User: The target is tail completion protein gp17 from Dialister invisus, or possibly one domain of it: MALKIPFNAVQKALYELLSKGQTVPVTEHIPTGQEEFPYIWIGASNDVPENDNKTNDIHLLTQEIDLWSDQGGTLEINNIMNDVIFLVTHYKLRMPGYHVINTEVVSVASNGELYQDGFTAYHGKIILHFEIQQEVK

The starting design is a 93-residue minibinder: GLTPEQALKRARGRLELLADSDPEDGREVLERIRAGEDGPDVILDVLAELSPESAEVAKAILRDAPGASDEEAIALDDVIDLLAMAASERRRQ

Predicted starting complex, target first:
């Protein structure tokens, strides 16, 4: 059985989940700095496949989600992050070819950013761990 | 936070996600939602097909609301979130 790295499947599943389950725009493109706030970026990912004969279809994936907000101080960014966390925790991710065994929210953080023109915004970051079983065909 | 329109959009999207969990049962639900049937009455009908018990809770919440659409939309959102939590717990079993 060949291992298939699930990056595209995870990104597509998260895009569908977040785009349908909440109202803030979601992008898969690296931000250029021209985006209208608020927005969510499905960020970096890393996969560690299990390669032994006993567990050779399991992927341990770390996925980052980045968020930006410029309204209400920390209120808006915290509300958006809470929505994302609720969605990834309680809704099923649809990944053809894979089964999600476990989802863990590893960390949640935000920092304020000050821009040249006195404009301020908040950058939120959520780190997720997925345990994903590759389905046998 | 959310306007009534935003809350209904969020509720519709979350119902679509729940219906996708079982493609055979969810197909009819998805067709109604995609046809633009997304008012509170349509959302209650969809809930009744997925979980009659939760639909009765949602009807009771809506009946007790003071009539403002903001409160109605928020109550539906809460019921949908409870359905998602229950479904999540069943999957963990």
């Amino acid at each position: 059985m060949a291992l298939k790295i699930p990056f595209n499947a995870v990104q597509k599943a998260l895009y569908e989940l977040l785009s349908k389950g909440q109202t803030v725009p979601v992008t898969e493109h690296i931000p250029t700095g021209q985006e209208e706030f608020p927005y969510i970026w499905i960020g970096a990912s890393n996969d560690v496949p299990e390669n032994d004969n006993k567990t050779n279809d399991i992927h341990l994936l770390t996925q980052e989600i980045d968020l930006w907000s410029d309204q209400g101080g920390t209120l808006e960014i915290n509300n958006i992050m809470n929505d994302v966390i609720f969605l990834v925790t309680h809704y099923k991710l649809r990944m053809p070819g894979y089964h999600v065994i476990n989802t863990e929210v590893v960390s949640v953080a935000s920092n304020g950013e000050l821009y040249q023109d006195g404009f301020t915004a908040y950058h939120g970051k959520i780190i997720l761990h997925f345990e994903i079983q590759q389905e046998v065909k | 936070g959310l306007t009534p329109e935003q809350a209904l959009k969020r509720a519709r999207g979350r119902l679509e996600l729940l219906a996708d969990s079982d493609p055979e049962d969810g197909r009819e639900v998805l067709e109604r939602i995609r046809a633009g049937e997304d008012g509170p009455d349509v959302i209650l009908d969809v809930l009744a097909e997925l979980s009659p018990e939760s639909a009765e809770v949602a009807k009771a919440i809506l009946r007790d609301a003071p009539g403002a659409s903001d409160e109605e939309a928020i109550a539906l959102d809460d019921v949908i979130d409870l359905l998602a939590m229950a479904a999540s717990e069943r999957r963990r079993q």

Where does it sit?

Model: Binder helices 1 and 5 face a patch that includes the target's helical Leu17, Lys20, Gly21, Asp83, Phe86, Leu87 and His90, and its loop residues Tyr91, Lys92 and Arg94. All structures and binding effects here are computed predictions, not measurements.

User: What does p.Arg10His + p.Pro23Trp do to the binder? Arg10 forms a salt bridge with target Asp83, and loop residue Pro23 grazes target Arg94.

Model: The variant ranks lower and has no reliable pose. Shorter, mostly neutral histidine probably cannot keep the salt bridge, though the tryptophan may also matter.

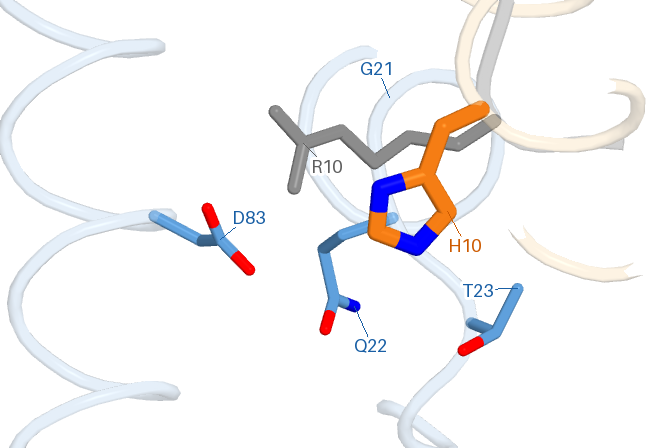
Here p.Arg10His appears near Gly21, Gln22, Thr23 and Asp83, with the old side chain gray, the new one orange and target residues blue. Throughout, dashed lines are the polar contacts of just the one model drawn; some don't hold up in repeat predictions, and the text doesn't count them.

User: And p.Arg14Tyr? On helix 1, Arg14 pairs with target Asp83, hydrogen-bonds to the Gly21 backbone, and packs against Gly21, Leu87 and Tyr91.

Model: Computed binding goes down sharply, and the binder's placement is uncertain. A rigid, neutral ring probably cannot match arginine's flexible stem and charged tip.

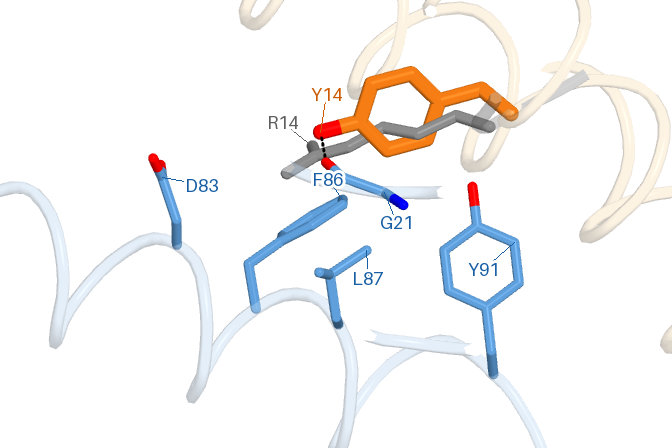
The mutation p.Arg14Tyr is shown with target Gly21, Asp83, Phe86, Leu87 and Tyr91.

User: What about p.Arg14Leu, at the same spot?

Model: It is predicted to be very harmful, again without a trustworthy pose. Leucine offers hydrophobic surface, but arginine's reach and polar contacts seem to matter.

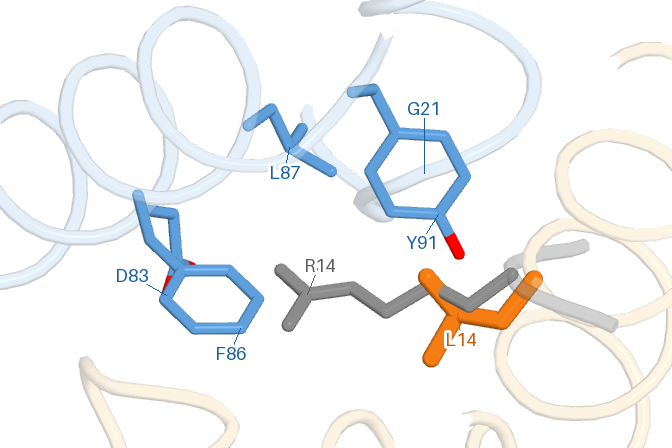
Target Gly21, Asp83, Phe86, Leu87 and Tyr91 surround p.Arg14Leu.

User: On helix 5, Asp81 touches target Phe86, Ala84 touches Tyr91, and Arg91 packs on Lys92 while hydrogen-bonding to the His90 backbone. How does p.Asp81Met + p.Ala84Leu + p.Arg91Lys fare?

Model: It underperforms in silico, with no dependable pose. Crowding or a lost hydrogen bond could explain that, but the mutations cannot be separated.

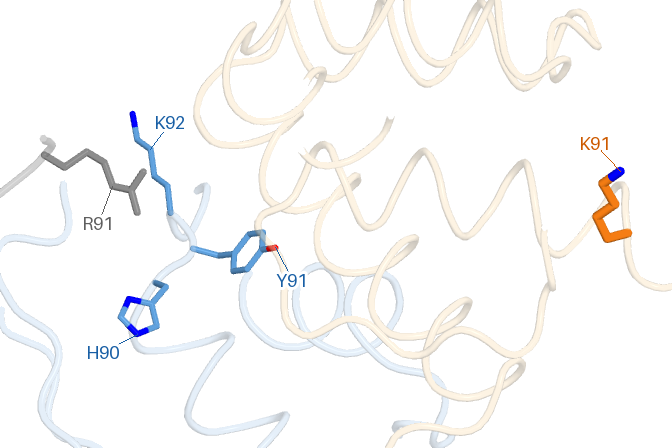
With the variant laid onto the earlier pose, p.Arg91Lys appears beside target His90, Tyr91 and Lys92.

User: What about p.Ala68Ser + p.Asp81Ser? Ala68 is in a loop with no stable target contact, while Asp81 lies against target Phe86.

Model: This pair is predicted to stabilize the complex greatly and becomes the working design. Ser81 still meets Phe86, and Ser68 makes no lasting contact. A small neutral residue may suit the aromatic ring better than a carboxylate, though neither mutation is tested alone.

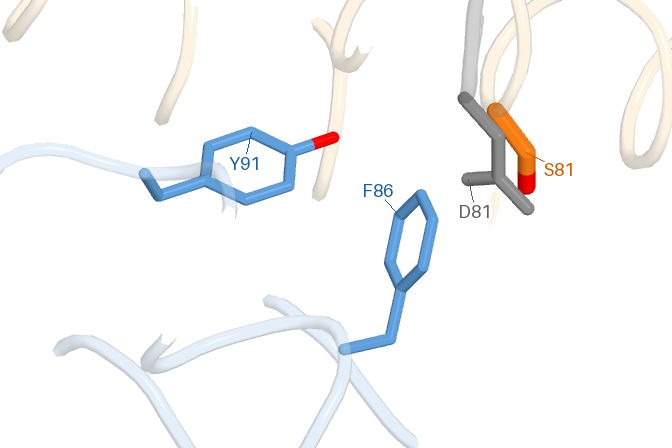
The mutation p.Asp81Ser is drawn with target Phe86 and Tyr91.

User: Gly13, on helix 1, skims target Lys20, and Ala84 now rests on Phe86 and Tyr91. What happens with p.Gly13Asp + p.Ala84Leu?

Model: The variant ranks far lower. Asp13 packs against Lys20 and Leu84 keeps both aromatic neighbors, but binder Arg10 loses target Gln22 and binder Leu18 loses Tyr91. The extra bulk may push the helices out of place.

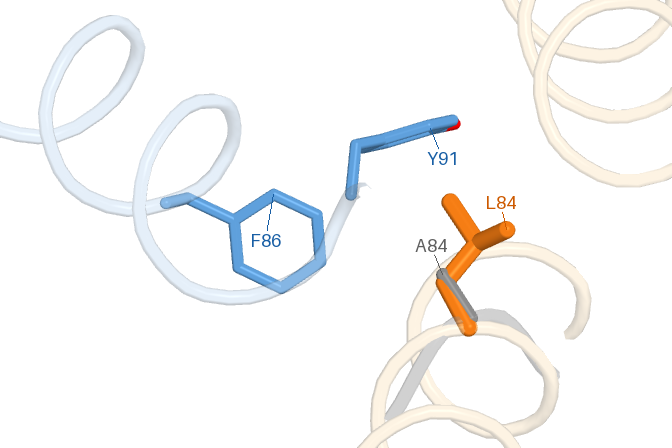
Target Phe86 and Tyr91 are shown beside p.Ala84Leu.

User: And p.Gln6Thr + p.Met85Tyr? Gln6, on helix 1, touches target Thr23; Met85, on helix 5, touches Phe86 and His90.

Model: Computed binding goes down. Thr6 retains Thr23 and binder Ser88 gains a hydrogen bond to His90, but Tyr85 touches only His90. Flexible methionine may span the two target rings better.

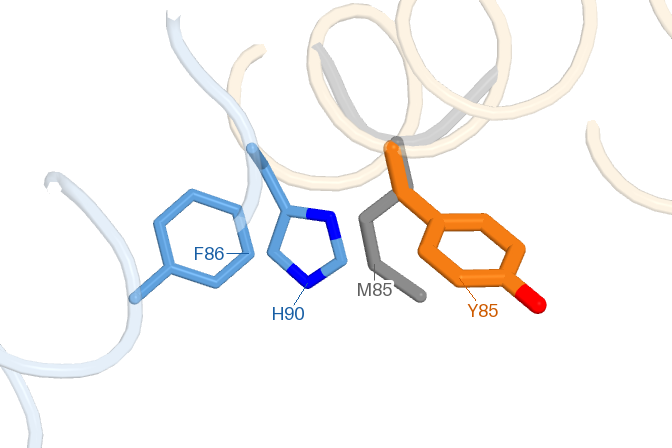
The mutation p.Met85Tyr appears with target Phe86 and His90.

User: What of p.Arg14Ser + p.Leu17Asp + p.Ser88Met? Alongside Arg14's network, binder Leu17 packs against target Leu17, Lys20 and Tyr91, and Ser88 against His90.

Model: The combination is predicted to destabilize the complex severely, and no credible pose emerges. Removing Arg14 and putting a charge against hydrophobic surface are both plausible causes.

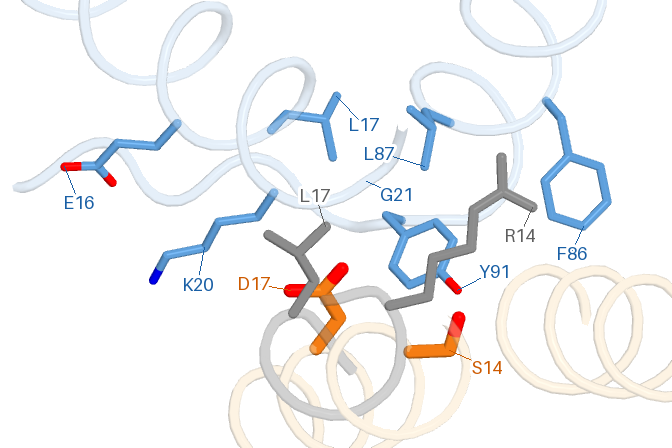
Laid onto the earlier pose, p.Arg14Ser + p.Leu17Asp is shown near target Leu17, Lys20, Gly21 and Tyr91.

User: Does p.Lys9Arg matter? Lys9, on helix 1, only brushes target Thr23.

Model: It is predicted to be harmless but no better, so it is not kept. Arginine brushes Thr23 too, as might be expected of a like-charged swap at the rim.

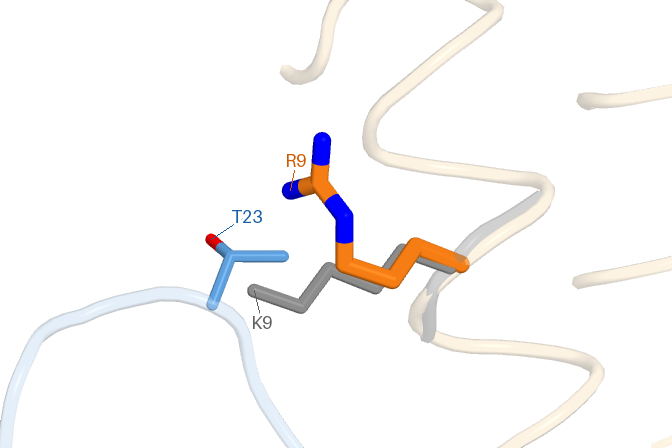
Target Thr23 is drawn beside p.Lys9Arg.

User: How about p.Gln6Leu + p.Leu18Val? Gln6 meets target Thr23, and Leu18, also on helix 1, meets Tyr91.

Model: This variant ranks lower, although both contacts persist and so offer little explanation. Shorter, beta-branched valine may fit the helix less well.

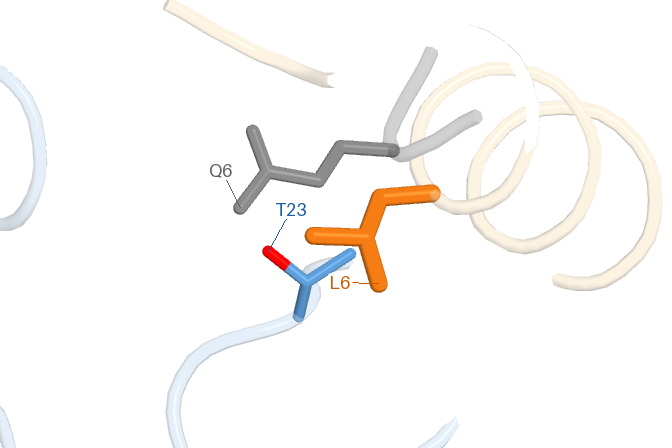
The mutation p.Gln6Leu is shown with target Thr23.

User: And p.Arg10Ser? Arg10 lies along target Gly21 and Gln22 and pairs with Asp83.

Model: It is predicted to be harmful. Ser10 scarcely reaches Gly21, the salt bridge disappears, and binder Ala84 loses target Phe86. As with histidine, length and positive charge seem to be what is missing.

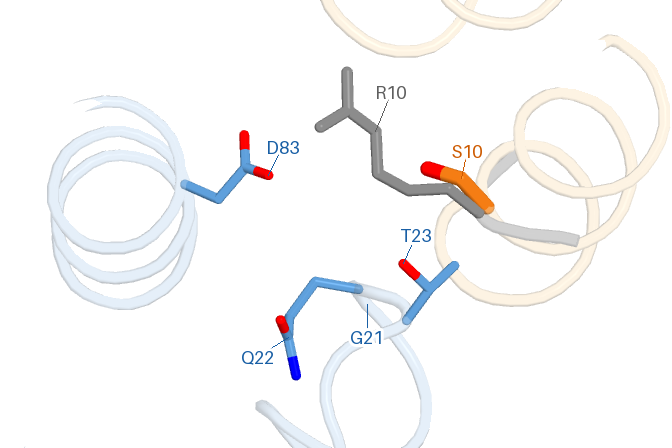
Target Gly21, Gln22, Thr23 and Asp83 accompany p.Arg10Ser.

User: What does p.Gly39Ala do? Gly39 sits in helix 3, with no consistent target contact.

Model: Computed binding goes up, and the mutation joins the working design. Ala39 makes no consistent contact either, so the interface does not explain the gain. Alanine favors helices more than glycine does and may steady the fold.

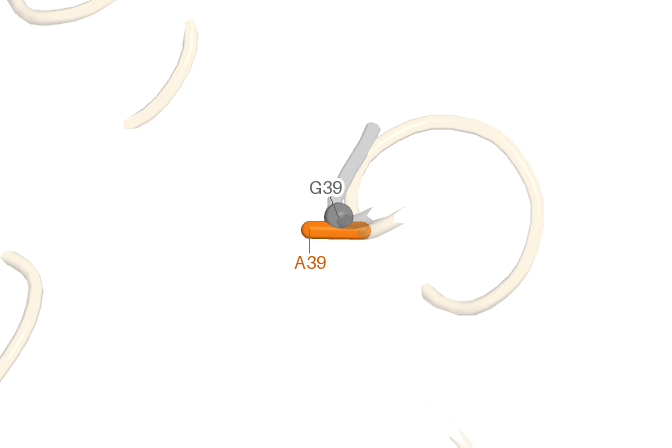
The mutation p.Gly39Ala is shown with no target residue close enough to draw.

User: What about p.Gly13Phe + p.Met85Ala? Gly13 grazes target Lys20, while Met85 spans Phe86 and His90.

Model: The pair underperforms badly in silico, leaving the pose unresolved. Phenylalanine may crowd helix 1 against the target, while alanine probably removes packing from helix 5.

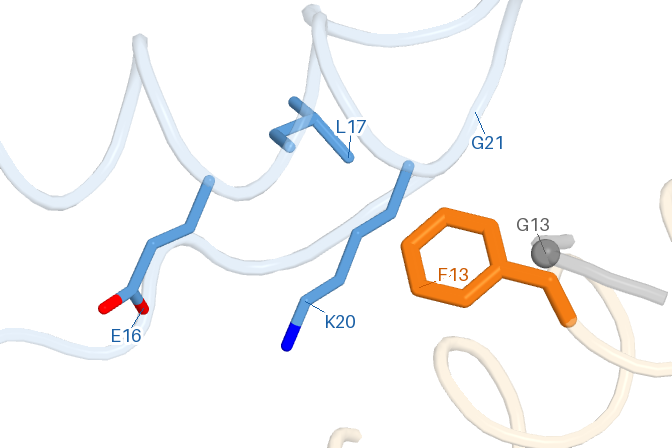
Target Glu16, Leu17, Lys20 and Gly21 are drawn around p.Gly13Phe.

User: And p.Gly13Glu + p.Arg14Ser + p.Ser81His? Gly13 is near target Lys20, Ser81 touches Phe86, and Arg14 engages Gly21, Asp83, Phe86, Leu87 and Tyr91.

Model: It ranks much lower. Glu13 packs on Lys20 and His81 adds a hydrogen bond to Tyr91, but Ser14 only skims Lys20 and Tyr91. Binder Arg10 loses its salt bridge, Ala84 its Phe86 contact, and Arg91 its hydrogen bond to target His90. The new contacts apparently cannot offset these losses.

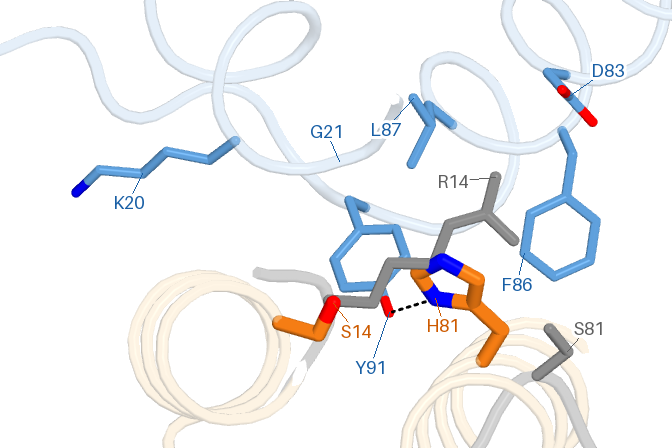
The mutations p.Arg14Ser + p.Ser81His appear with target Lys20, Gly21, Asp83, Phe86 and Tyr91.

User: How does p.Arg14Asn + p.Leu17Phe do? Both old residues touch target Tyr91, and binder Leu17 also meets target Leu17 and Lys20.

Model: Computed binding falls steeply. Phe17 keeps leucine's partners, and Asn14 hydrogen-bonds to Tyr91 and the Gly21 backbone, but no longer reaches Asp83, Phe86 or Leu87. Binder Arg91 also sits close to the like-charged target Lys92. Hydrogen bonding alone may not replace arginine.

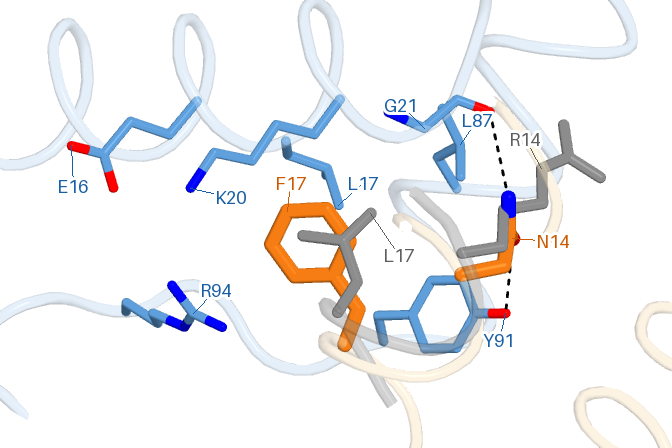
Target Leu17, Lys20, Gly21, Leu87 and Tyr91 are shown with p.Arg14Asn + p.Leu17Phe.

User: What about p.Lys9Arg + p.Glu31Asp + p.Ala87Leu? Lys9 now grazes target Lys20; Glu31, on helix 2, and Ala87, on helix 5, have no regular target partner.

Model: This variant outperforms the working design in silico and replaces it. Arg9 brushes Thr23, while Asp31 and binder Leu87 make no stable contact. Binder Ser88 gains a hydrogen bond to target His90, and Arg14 loses Phe86. Since p.Lys9Arg alone was neutral earlier, the other mutations may help indirectly, but the contacts leave the cause unclear.

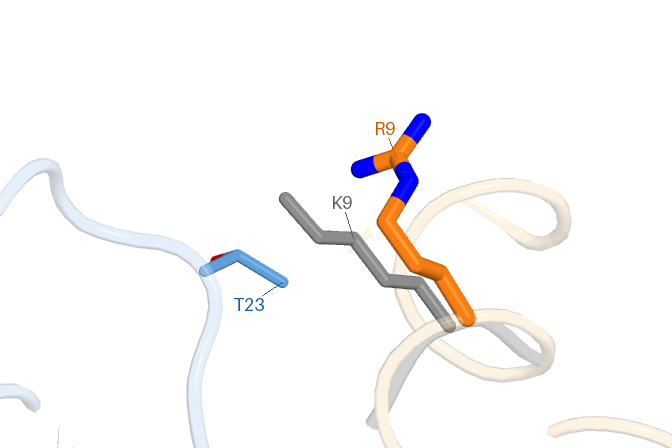
The mutation p.Lys9Arg is drawn next to target Thr23.

User: Ala84 nestles against target Phe86 and Tyr91, and Ser88 hydrogen-bonds to His90. What follows from p.Ala84Phe + p.Ser88Arg?

Model: The pair is predicted to be strongly harmful. Phe84 keeps only Tyr91, and Arg88, still against His90, bonds to the Thr89 backbone instead. Binder Arg14 regains Phe86, but Leu18 loses Tyr91 and Ser21 loses Lys92. Large side chains here may wedge the surfaces apart.

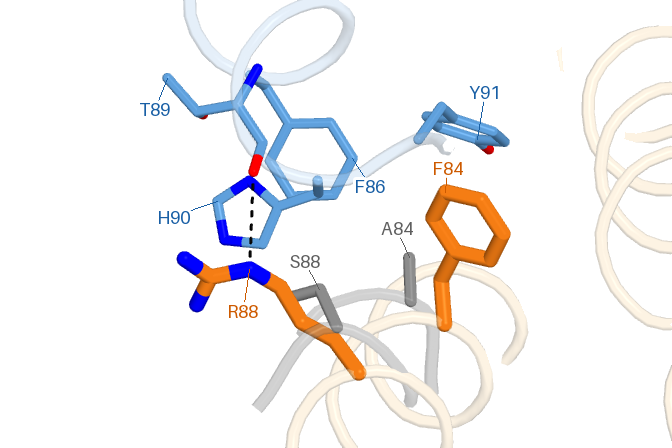
Target Phe86, Thr89, His90 and Tyr91 surround p.Ala84Phe + p.Ser88Arg.

User: And p.Gly13Thr + p.Leu17Met? Gly13 skims target Lys20, and binder Leu17 sits against target Leu17, Lys20 and Tyr91.

Model: It ranks lower. Thr13 packs on Lys20, and Met17 trades target Leu17 for Gly21. Binder Gln6 loses Thr23 and Arg10 loses Gly21 and Gln22, suggesting that helix 1 shifts.

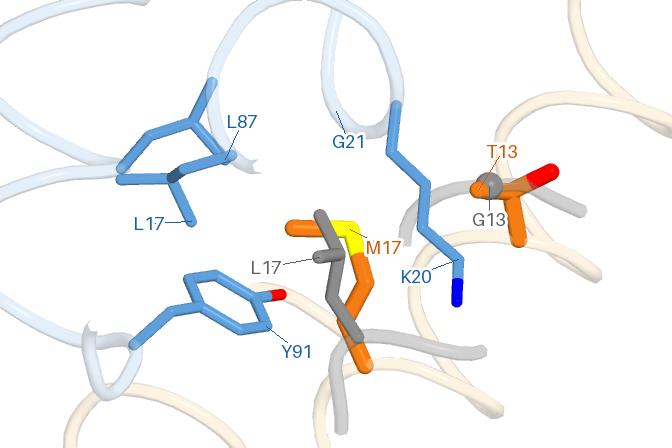
The mutations p.Gly13Thr + p.Leu17Met appear with target Leu17, Lys20, Gly21, Leu87 and Tyr91.

User: What about p.Arg9Asn + p.Arg14Val + p.Asp20Glu, all on helix 1? Arg9 brushes target Thr23, Arg14 packs on Gly21 and Tyr91 and bonds to the Gly21 backbone, and Asp20 now just grazes Lys20 and Arg94.

Model: The variant is predicted to destabilize the complex. Glu20 forms a salt bridge with Lys20, but Asn9 has no lasting contact, and Val14 keeps the packing without the hydrogen bond. That loss may outweigh the new bridge.

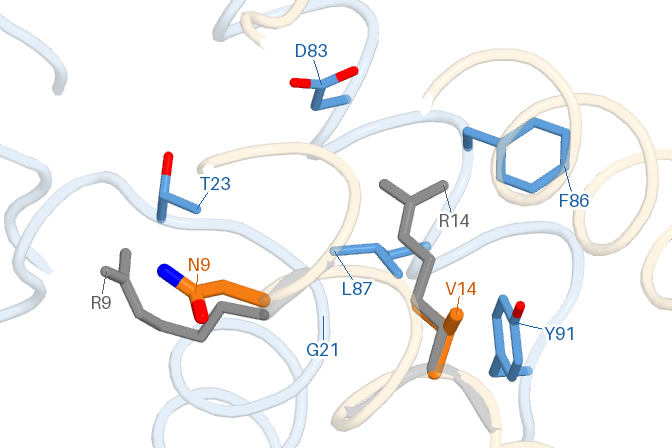
The mutations p.Arg9Asn + p.Arg14Val are shown with target Gly21, Thr23, Asp83 and Tyr91.

User: Which design is best overall?

Model: The one carrying p.Lys9Arg + p.Glu31Asp + p.Gly39Ala + p.Ala68Ser + p.Asp81Ser + p.Ala87Leu ranks far higher than the start and has a confidently predicted interface: GLTPEQALRRARGRLELLADSDPEDGREVLDRIRAGEDAPDVILDVLAELSPESAEVAKAILRDAPGSSDEEAIALDDVISLLAMALSERRRQ

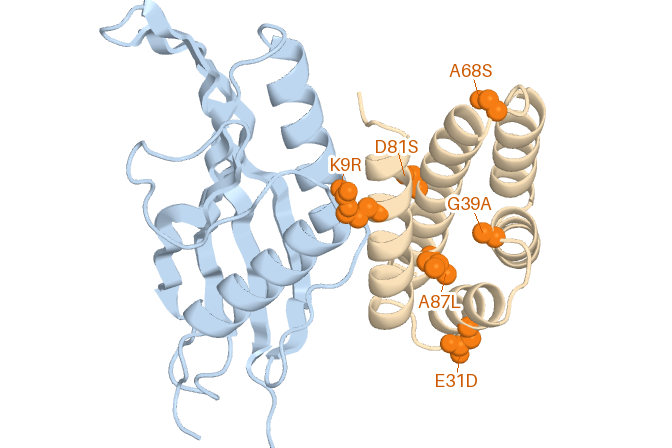
The final complex is shown with the target pale blue, the binder pale orange and side chains that differ from the start as orange spheres.

User: What does this target want from a binder?

Model: On helix 1, the predictions favor Arg10 for pairing with target Asp83, and Arg14 for bonding to the Gly21 backbone and packing on Tyr91. Binder Leu17 and Leu18 also cover Tyr91, while Gln6 meets target Thr23 and Ser21 meets Lys92.

On helix 5, they favor small residues at 81, 84 and 88 against target Phe86, Tyr91 and His90, flexible Met85 between Phe86 and His90, and Arg91 reaching the His90 backbone. Away from the interface, helix-friendly Ala39 is predicted to be helpful.

They disfavor replacing Arg10 or Arg14. They also argue against enlarging Gly13, Ala84 or Ser88, although that evidence comes only from combined mutations.